Substitutions in a minibinder against an Aeromonas nucleotidyltransferase domain-containing protein

The starting design is a 92-residue minibinder that lays its first helix across a nucleotidyltransferase domain-containing protein from Aeromonas.

Target sequence: MGITTRVDLSPAQLTELTDLIACYLPHVPVWAFGSRVKGTARPHSDLDLVIFSAPDQEPALSALREALEESNLPFRVDLLVWDAIPASFKANIEQNYAVIHAGDHRHERMSSSSDNDKAHHADRGT

Starting binder sequence: PSLVERRYARDLELNDKIRDREMEFLKEDYEERKADIEAAGGEDMEEELRELRERYERKRLDIIKVHNERLAAINKKYRVLLAEERRRARQQ

In silico complex, binder last:
Amino acid sequence: MGITTRVDLSPAQLTELTDLIACYLPHVPVWAFGSRVKGTARPHSDLDLVIFSAPDQEPALSALREALEESNLPFRVDLLVWDAIPASFKANIEQNYAVIHAGDHRHERMSSSSDNDKAHHADRGT
Amino acid sequence: PSLVERRYARDLELNDKIRDREMEFLKEDYEERKADIEAAGGEDMEEELRELRERYERKRLDIIKVHNERLAAINKKYRVLLAEERRRARQQ
């Protein structure tokens, strides 16, 4: 995985962003990519995000977009839907991205890369 | 502008953003592969560079084609939604 732990956002900006995501789509993963992940961003550079929302979540996604526009973030936030972008675009994002919001997604099972997506048990229990 | 009109403008803008980001990824990949071919300096370098340029151009044209197809789909979607909005306004 091309995951990184750095995104070019101040702690206050990251907190405001993650609070808004949790407010509207608390269970949905969000990744950052682009200049703020590659280390080439300027202060006014766009924040490029992808969100793993389902089609029936479009009203909540629309509300999140509006909330981001009204926020204190001093740059434009472009929020793309993972399932609506081309496969080659997905592959490029996977080369270098940062997790902004983890949601409830579980994907660390390596033993069966294709068949393990139905294992949704909560194993945080003791 | 109405909620439907704002969503229409947003979807058009996001389609342009997808195209622009795809073009950026394609350019980065092209430049990386070109540098690798030049660094290797093989006897077939000029042919490899020609083949790379041809592949780049084909992919670039495909990005434009797909963008235009998504644009047509967005326009069709919002023609329906705007017509529905007008019908509901007349029933009020």

At the center of the interface, binder Leu14, Ile18 and Phe25 cover a largely hydrophobic patch that includes target Leu80, Ile85, Pro86 and Phe89. Salt bridges run alongside, pairing binder Arg6, Arg10, Lys17 and Arg21 with acidic target residues, and binder Glu13 and Glu28 with basic ones. All structures and effects described here come from computational modelling and scoring, with nothing measured in the laboratory. Each variant is made from and compared with the current lead, initially the starting design.

Variant 1. The substitution p.Arg10Met replaces a binder arginine that forms a salt bridge with target Glu58 and lies against the like-charged target Arg65. It is predicted to be deleterious. The binder can no longer be placed reliably, so there are no new contacts to interpret. Methionine cannot keep the salt bridge, but that need not be the cause.

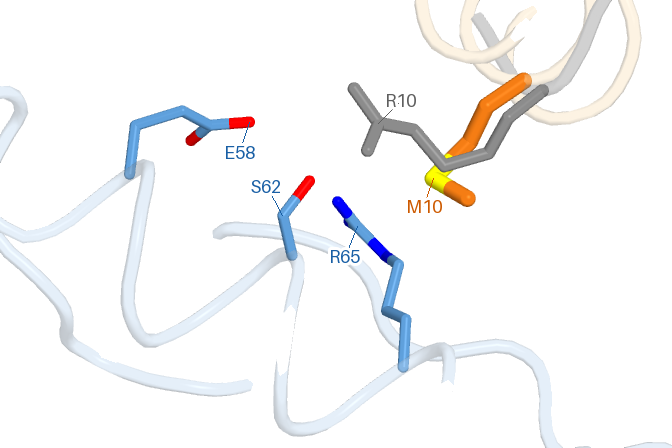
Close-up of p.Arg10Met, with the old side chain in gray, the new one in orange, and target Glu58, Ser62 and Arg65 in blue. Dashes in these pictures mark polar contacts in a single prediction; the text counts only contacts that most of the models share.

Variant 2. In p.Ile18Phe, an aromatic ring replaces the binder isoleucine nestled among target Leu80, Ile85, Pro86 and Phe89. The change is expected to reduce affinity sharply, and no dependable binding mode emerges. The site probably fits a compact aliphatic side chain and has little room for a rigid ring.

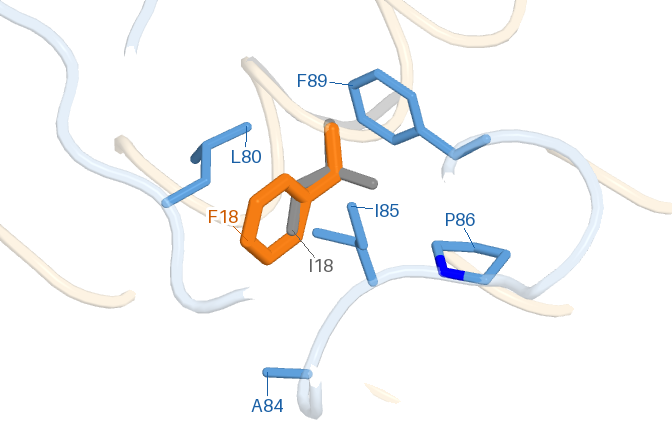
The p.Ile18Phe variant laid onto the earlier design's pose, with target Leu80, Ile85, Pro86 and Phe89.

Variant 3. Binder Phe25 rests on target Phe89 and Asn92, and p.Phe25Ser exchanges it for a small polar residue. The variant is far inferior by the score, and its position on the target is uncertain. A likely reason is that serine cannot cover the surface that the ring buries.

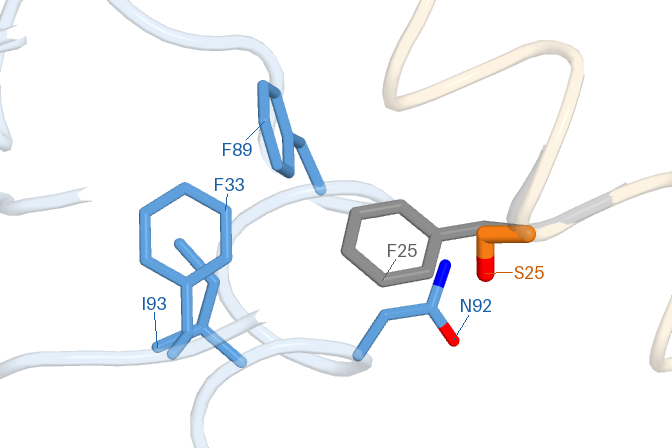
The p.Phe25Ser variant laid onto the earlier design's pose, with target Phe33, Phe89, Asn92 and Ile93.

Variant 4. The pair p.Arg21Asn + p.Glu22Val alters two binder neighbors: Arg21 bridges to target Asp46 and Asp48 and touches Phe89, while Glu22 lies against target Pro86 and Phe89. The combination is predicted to be strongly deleterious and yields no trustworthy complex. Losing the reach of the arginine may contribute, but the two effects cannot be separated.

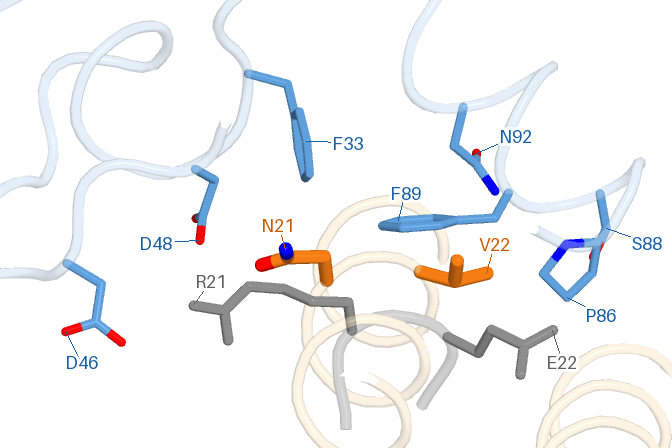
Close-up of p.Arg21Asn + p.Glu22Val with target Asp46, Asp48, Pro86 and Phe89.

Variant 5. With p.Arg10Thr, a short polar residue replaces the binder arginine that contacts target Glu58 and Arg65. The effect is predicted to be neutral, and the starting design remains the current lead. The threonine only grazes target Arg65, while binder Arg21 gains packing against target Asp48. The Glu58 salt bridge thus looks dispensable, and the contacts do not explain why methionine fares worse.

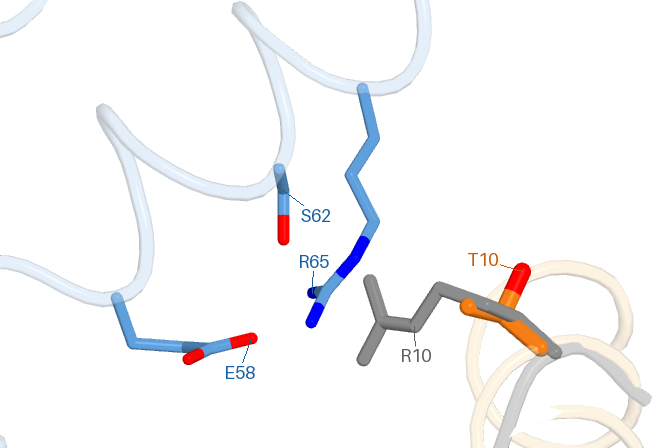
Close-up of p.Arg10Thr with target Glu58, Ser62 and Arg65.

Variant 6. The substitution p.Phe25Val puts a small branched side chain where the binder ring meets target Phe89 and Asn92. It is expected to reduce affinity greatly, and the binder finds no convincing placement. Taken with the serine result, this suggests that hydrophobicity alone is insufficient and that the size or flat face of the ring matters.

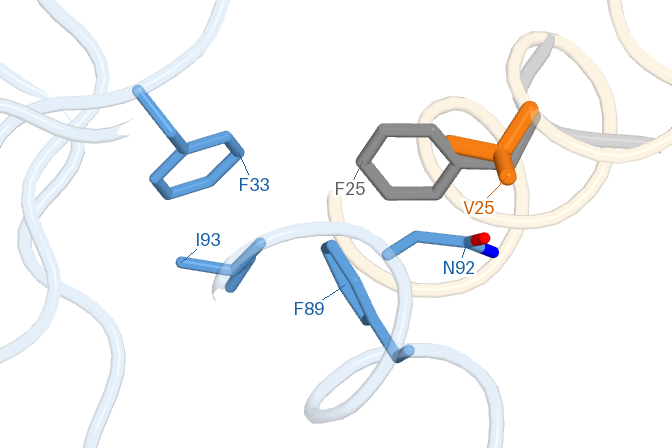
The p.Phe25Val variant laid onto the earlier design's pose, with target Phe33, Phe89, Asn92 and Ile93.

Variant 7. On the binder's second helix, p.Arg70Asp reverses the charge of a residue that just brushes target Pro86. The variant is about level by the score and is not retained. The aspartate makes no lasting target contact, while binder Leu14 picks up packing on target Asp78. Position 70 seems too peripheral in this design for its charge to matter.

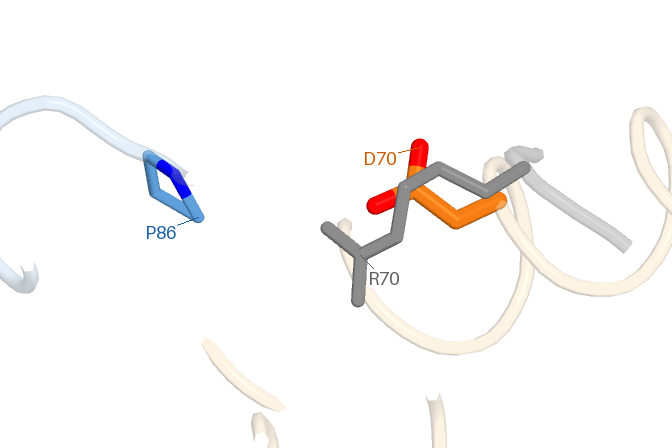
Close-up of p.Arg70Asp with target Pro86.

Variant 8. In p.Leu3Met + p.Ile18Pro, the binder leucine being replaced hardly reaches target Glu66, whereas the isoleucine sits on target Leu80, Ile85, Pro86 and Phe89. The pair is predicted to be highly deleterious, with no reliable bound arrangement. Proline is the likelier culprit, since it removes packing surface and interrupts helical hydrogen bonding, although it is not tested alone.

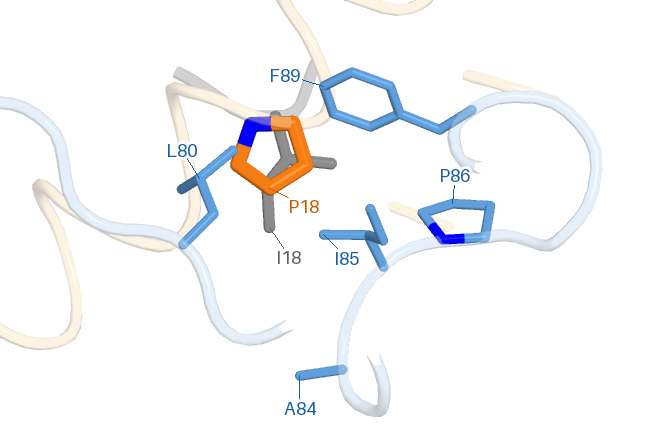
The p.Ile18Pro substitution, with the variant laid onto the earlier design's pose, beside target Leu80, Ile85, Pro86 and Phe89.

Variant 9. Binder Leu14 leans on target Leu80, and p.Leu14Ile swaps it for its isomer. Affinity is expected to stay about the same, so the current lead stands. The isoleucine makes only glancing contact with target Arg65 and Leu80, and binder Arg21 now touches target Phe33. The position apparently tolerates a modest change in hydrophobic shape.

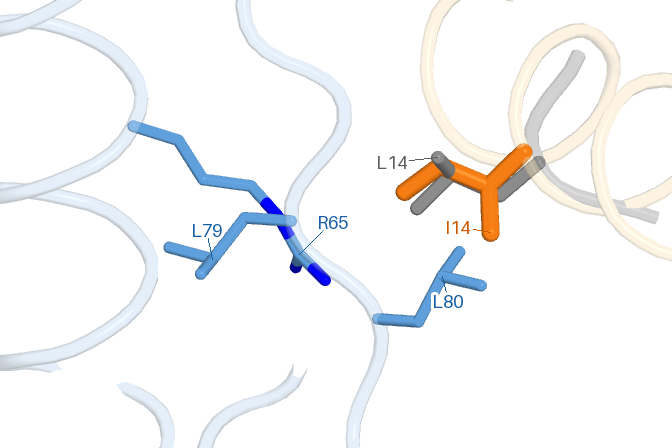
Close-up of p.Leu14Ile with target Arg65, Leu79 and Leu80.

Variant 10. The substitution p.Glu13Arg reverses the charge of a binder glutamate that is salt-bridged to target Arg76. It is predicted to be beneficial, and the variant becomes the current lead. The new arginine lies along target Arg76, despite their like charges, and pairs with target Asp78. The binder also shifts, so that its Arg7 gains a hydrogen bond to target Ser62 and a salt bridge to target Glu66, and its Leu14 meets target Asp78. In exchange, binder Lys17 and Glu22 lose packing on target Asp78 and Phe89, respectively, and binder Glu28 loses its bridge to target Lys38. The gain may reflect this reseating as much as the new ion pair.

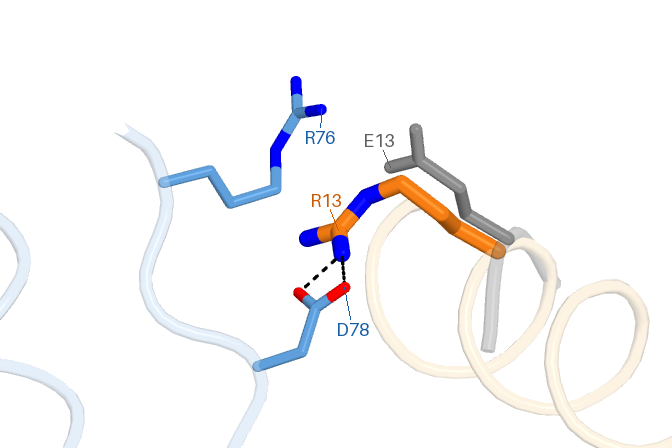
Close-up of p.Glu13Arg, with the old binder laid onto the new pose, beside target Arg76 and Asp78.

Variant 11. The pair p.Arg13Asp + p.Ile18Phe changes the binder arginine at target Arg76 and Asp78, along with the isoleucine that now rests on target Pro86 and Phe89. The variant is far inferior by the score and cannot be positioned with confidence. Phenylalanine at 18 is already damaging alone and could account for this, so little can be inferred about the aspartate.

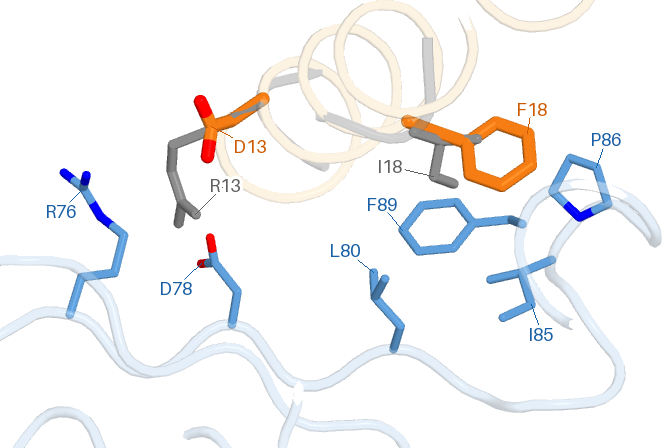
The p.Arg13Asp + p.Ile18Phe variant laid onto the earlier design's pose, with target Arg76, Asp78, Pro86 and Phe89.

Variant 12. Two binder arginines change in p.Arg13Trp + p.Arg21Val. The first contacts target Arg76 and Asp78, and the second lies on target Phe33 and Phe89, bridging to Asp48 close to the positive Lys38. The pair is expected to reduce affinity substantially, and no well-defined complex results. Both salt bridges are necessarily lost, and valine is probably too short to reach both rings, but neither substitution can be singled out.

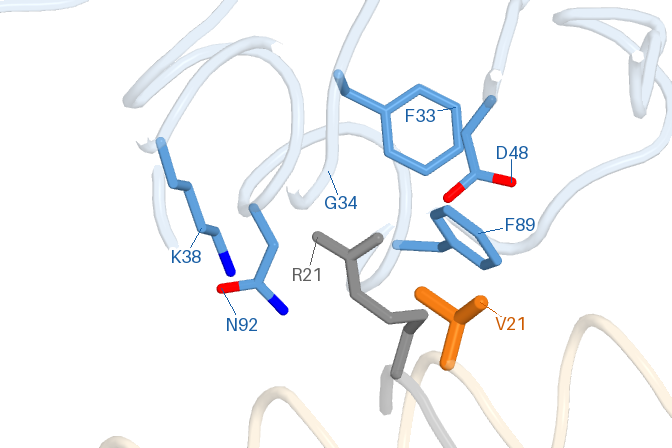
Close-up of p.Arg21Val with target Phe33, Lys38, Asp48 and Phe89.

Variant 13. In the binder's second helix, p.Lys59Glu reverses the charge of a lysine with no persistent target contact. It is predicted to be neutral and is not carried forward. The glutamate likewise finds no steady partner, which presumably explains the lack of effect.

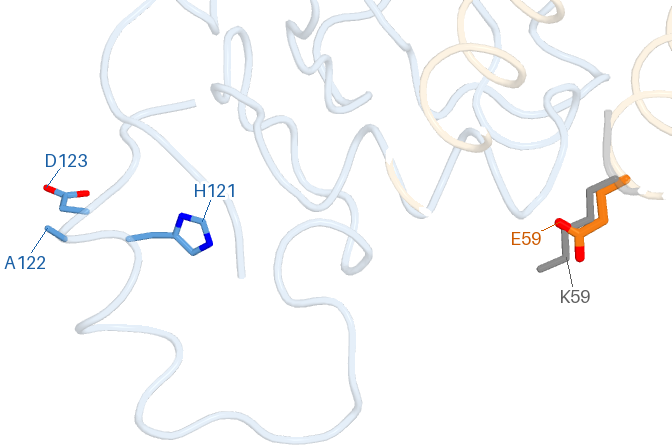
Close-up of p.Lys59Glu with target His121, Ala122 and Asp123.

Variant 14. With p.Arg21Tyr, an aromatic residue replaces the binder arginine that touches target Phe33 and Phe89, pairs with Asp48 and sits near Lys38. The variant is superior by the score and takes over as the current lead. The tyrosine packs against target Phe33, Gly34, Asp48 and Phe89 and hydrogen-bonds to Asp48. Elsewhere, binder Lys17 regains packing on target Asp78, and binder Arg7 loses its hydrogen bond to target Ser62. Tyrosine plausibly suits this mixed surface because it offers a ring to the phenylalanines and a polar tip to the aspartate, without placing a positive charge beside target Lys38.

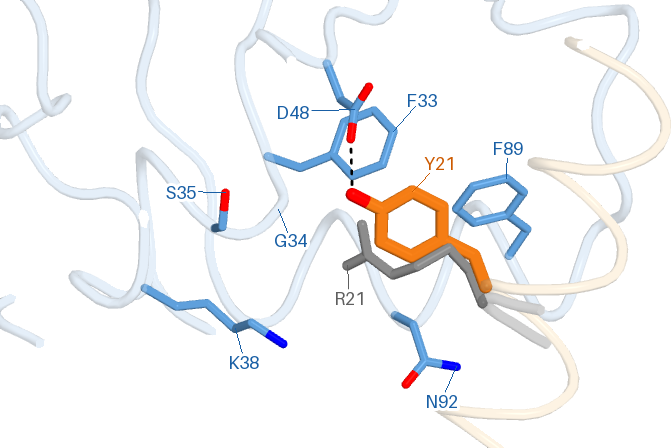
Close-up of p.Arg21Tyr with target Phe33, Gly34, Lys38, Asp48 and Phe89.

Variant 15. The substitution p.Glu43Ala trims a glutamate in a binder loop that has no stable contact with the target. Affinity is expected to be essentially unchanged, and the glutamate is kept. The alanine also stays clear of the target, and although binder Ile18 loses its contact with target Ile85, this carries no evident cost.

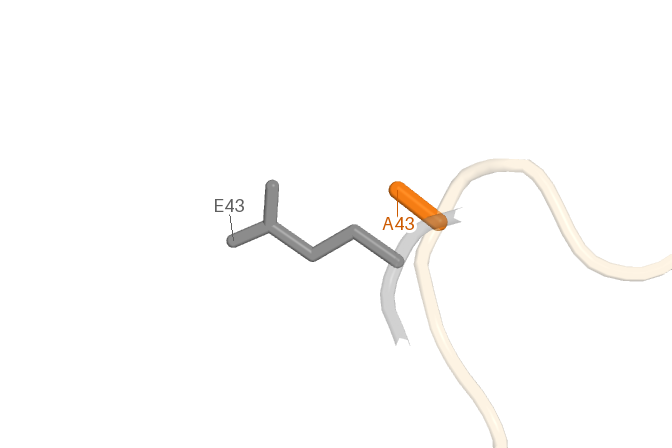
Close-up of p.Glu43Ala, with no target residue near enough to be drawn.

Variant 16. In p.Arg7Lys + p.Glu22Gln, the outgoing binder arginine only skims target Ser62 and Glu66, while the glutamate touches target Pro86 and hydrogen-bonds to Ser88. The pair is expected to enhance affinity, and both substitutions pass into the current lead. The lysine has no steady target contact, whereas the glutamine keeps the Ser88 bond and lies against target Phe89. Binder Tyr21, Phe25 and Val66 gain packing on target Asn92, Gln95 and Pro86, respectively, although binder Tyr21 lets go of target Asp48 and binder Ile18 of target Ile85. A neutral amide may sit more comfortably than a carboxylate beside an aromatic ring, but neither substitution is tested alone, so the credit belongs to the pair.

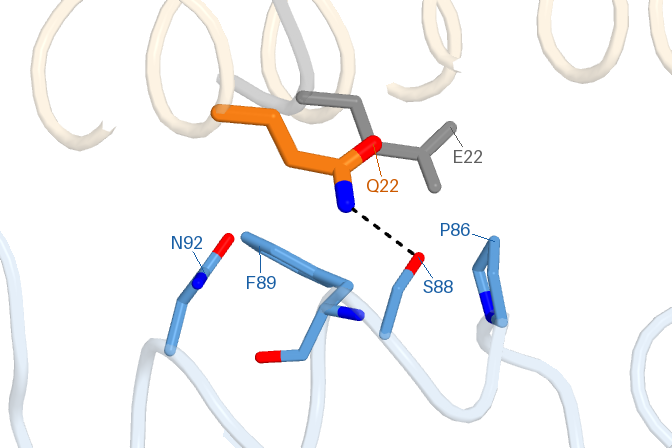
Close-up of p.Glu22Gln with target Pro86, Ser88, Phe89 and Asn92.

Variant 17. Binder Glu24 forms a salt bridge with target Lys38, and p.Glu24Ala removes its carboxylate. The change is predicted to be neutral and is not adopted. The alanine does not engage the target, and binder Lys17 loses packing on target Asp48. The bridge probably contributes little, as is common for ion pairs that must compete with water.

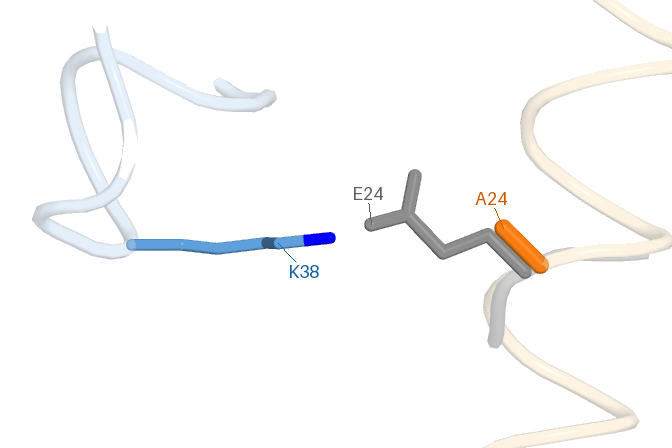
Close-up of p.Glu24Ala with target Lys38.

Variant 18. The pair p.Leu14Phe + p.Tyr21Gly enlarges the binder residue resting on target Asp78 and Leu80 and removes the side chain that covers target Phe33, Phe89 and Asn92. The variant is inferior by the score, leaving the current lead in place. The phenylalanine contacts target Asp78, Leu79 and Leu80, but the glycine scarcely reaches target Phe89 and Asn92. Binder Ile18 regains target Ile85, while binder Val66 leaves target Pro86. Replacing a well-packed ring with glycine, a poor helix former, seems the likelier cause, though the two effects are not separated.

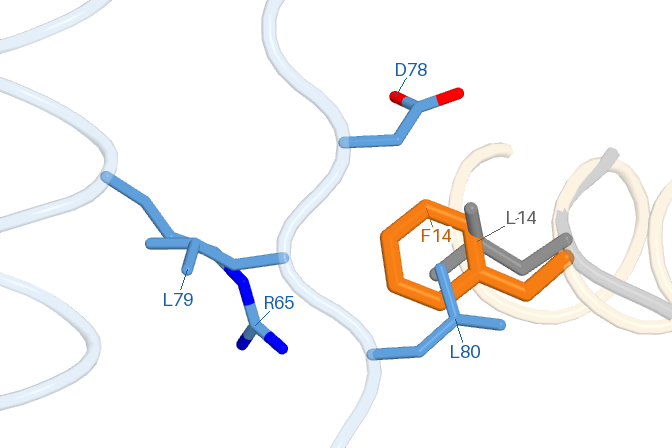
Close-up of p.Leu14Phe with target Arg65, Asp78, Leu79 and Leu80.

The best design overall is variant 16, which carries p.Arg7Lys + p.Glu13Arg + p.Arg21Tyr + p.Glu22Gln. It is far superior to the starting design by the score, and its interface is predicted with confidence.

Final binder sequence: PSLVERKYARDLRLNDKIRDYQMEFLKEDYEERKADIEAAGGEDMEEELRELRERYERKRLDIIKVHNERLAAINKKYRVLLAEERRRARQQ

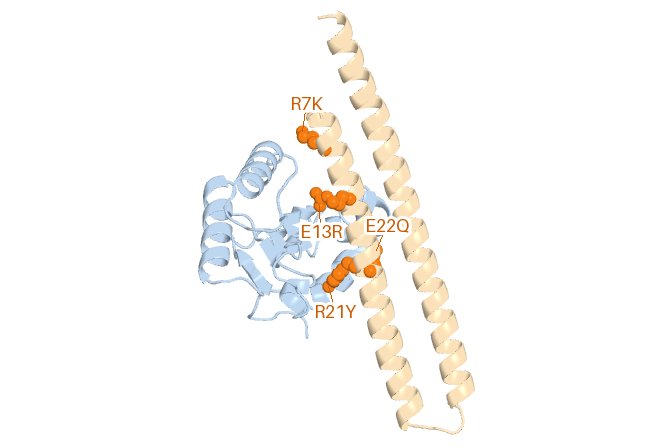
The whole final complex, with the target in pale blue, the binder in pale orange, and the side chains that differ from the start as orange spheres.

Against this target, the predictions favor a helix that presents binder positions 18, 21 and 25 to the surface around target Phe89. Position 18 does best with compact, aliphatic isoleucine against target Leu80, Pro86 and Phe89. Position 21 prefers tyrosine to arginine beside target Phe33 and Phe89, and position 25 favors a large ring, which in the best design rests on target Asn92 and Gln95. Glutamine at 22, hydrogen-bonded to target Ser88, is favored at least in company with lysine at 7.

Next to this core, the models favor arginine at binder position 13, reaching target Asp78, and accept leucine or isoleucine at 14. Binder Lys17 pairs with target Asp46, Asp48 and Asp78, although its importance is untested. Binder positions 24, 43, 59 and 70 appear indifferent to the substitutions tried, and position 10 accepts threonine but fares worse with methionine. The predictions argue most clearly against phenylalanine at 18 and small side chains at 25 and, on the weaker evidence of paired substitutions, against proline at 18 and short residues at 21.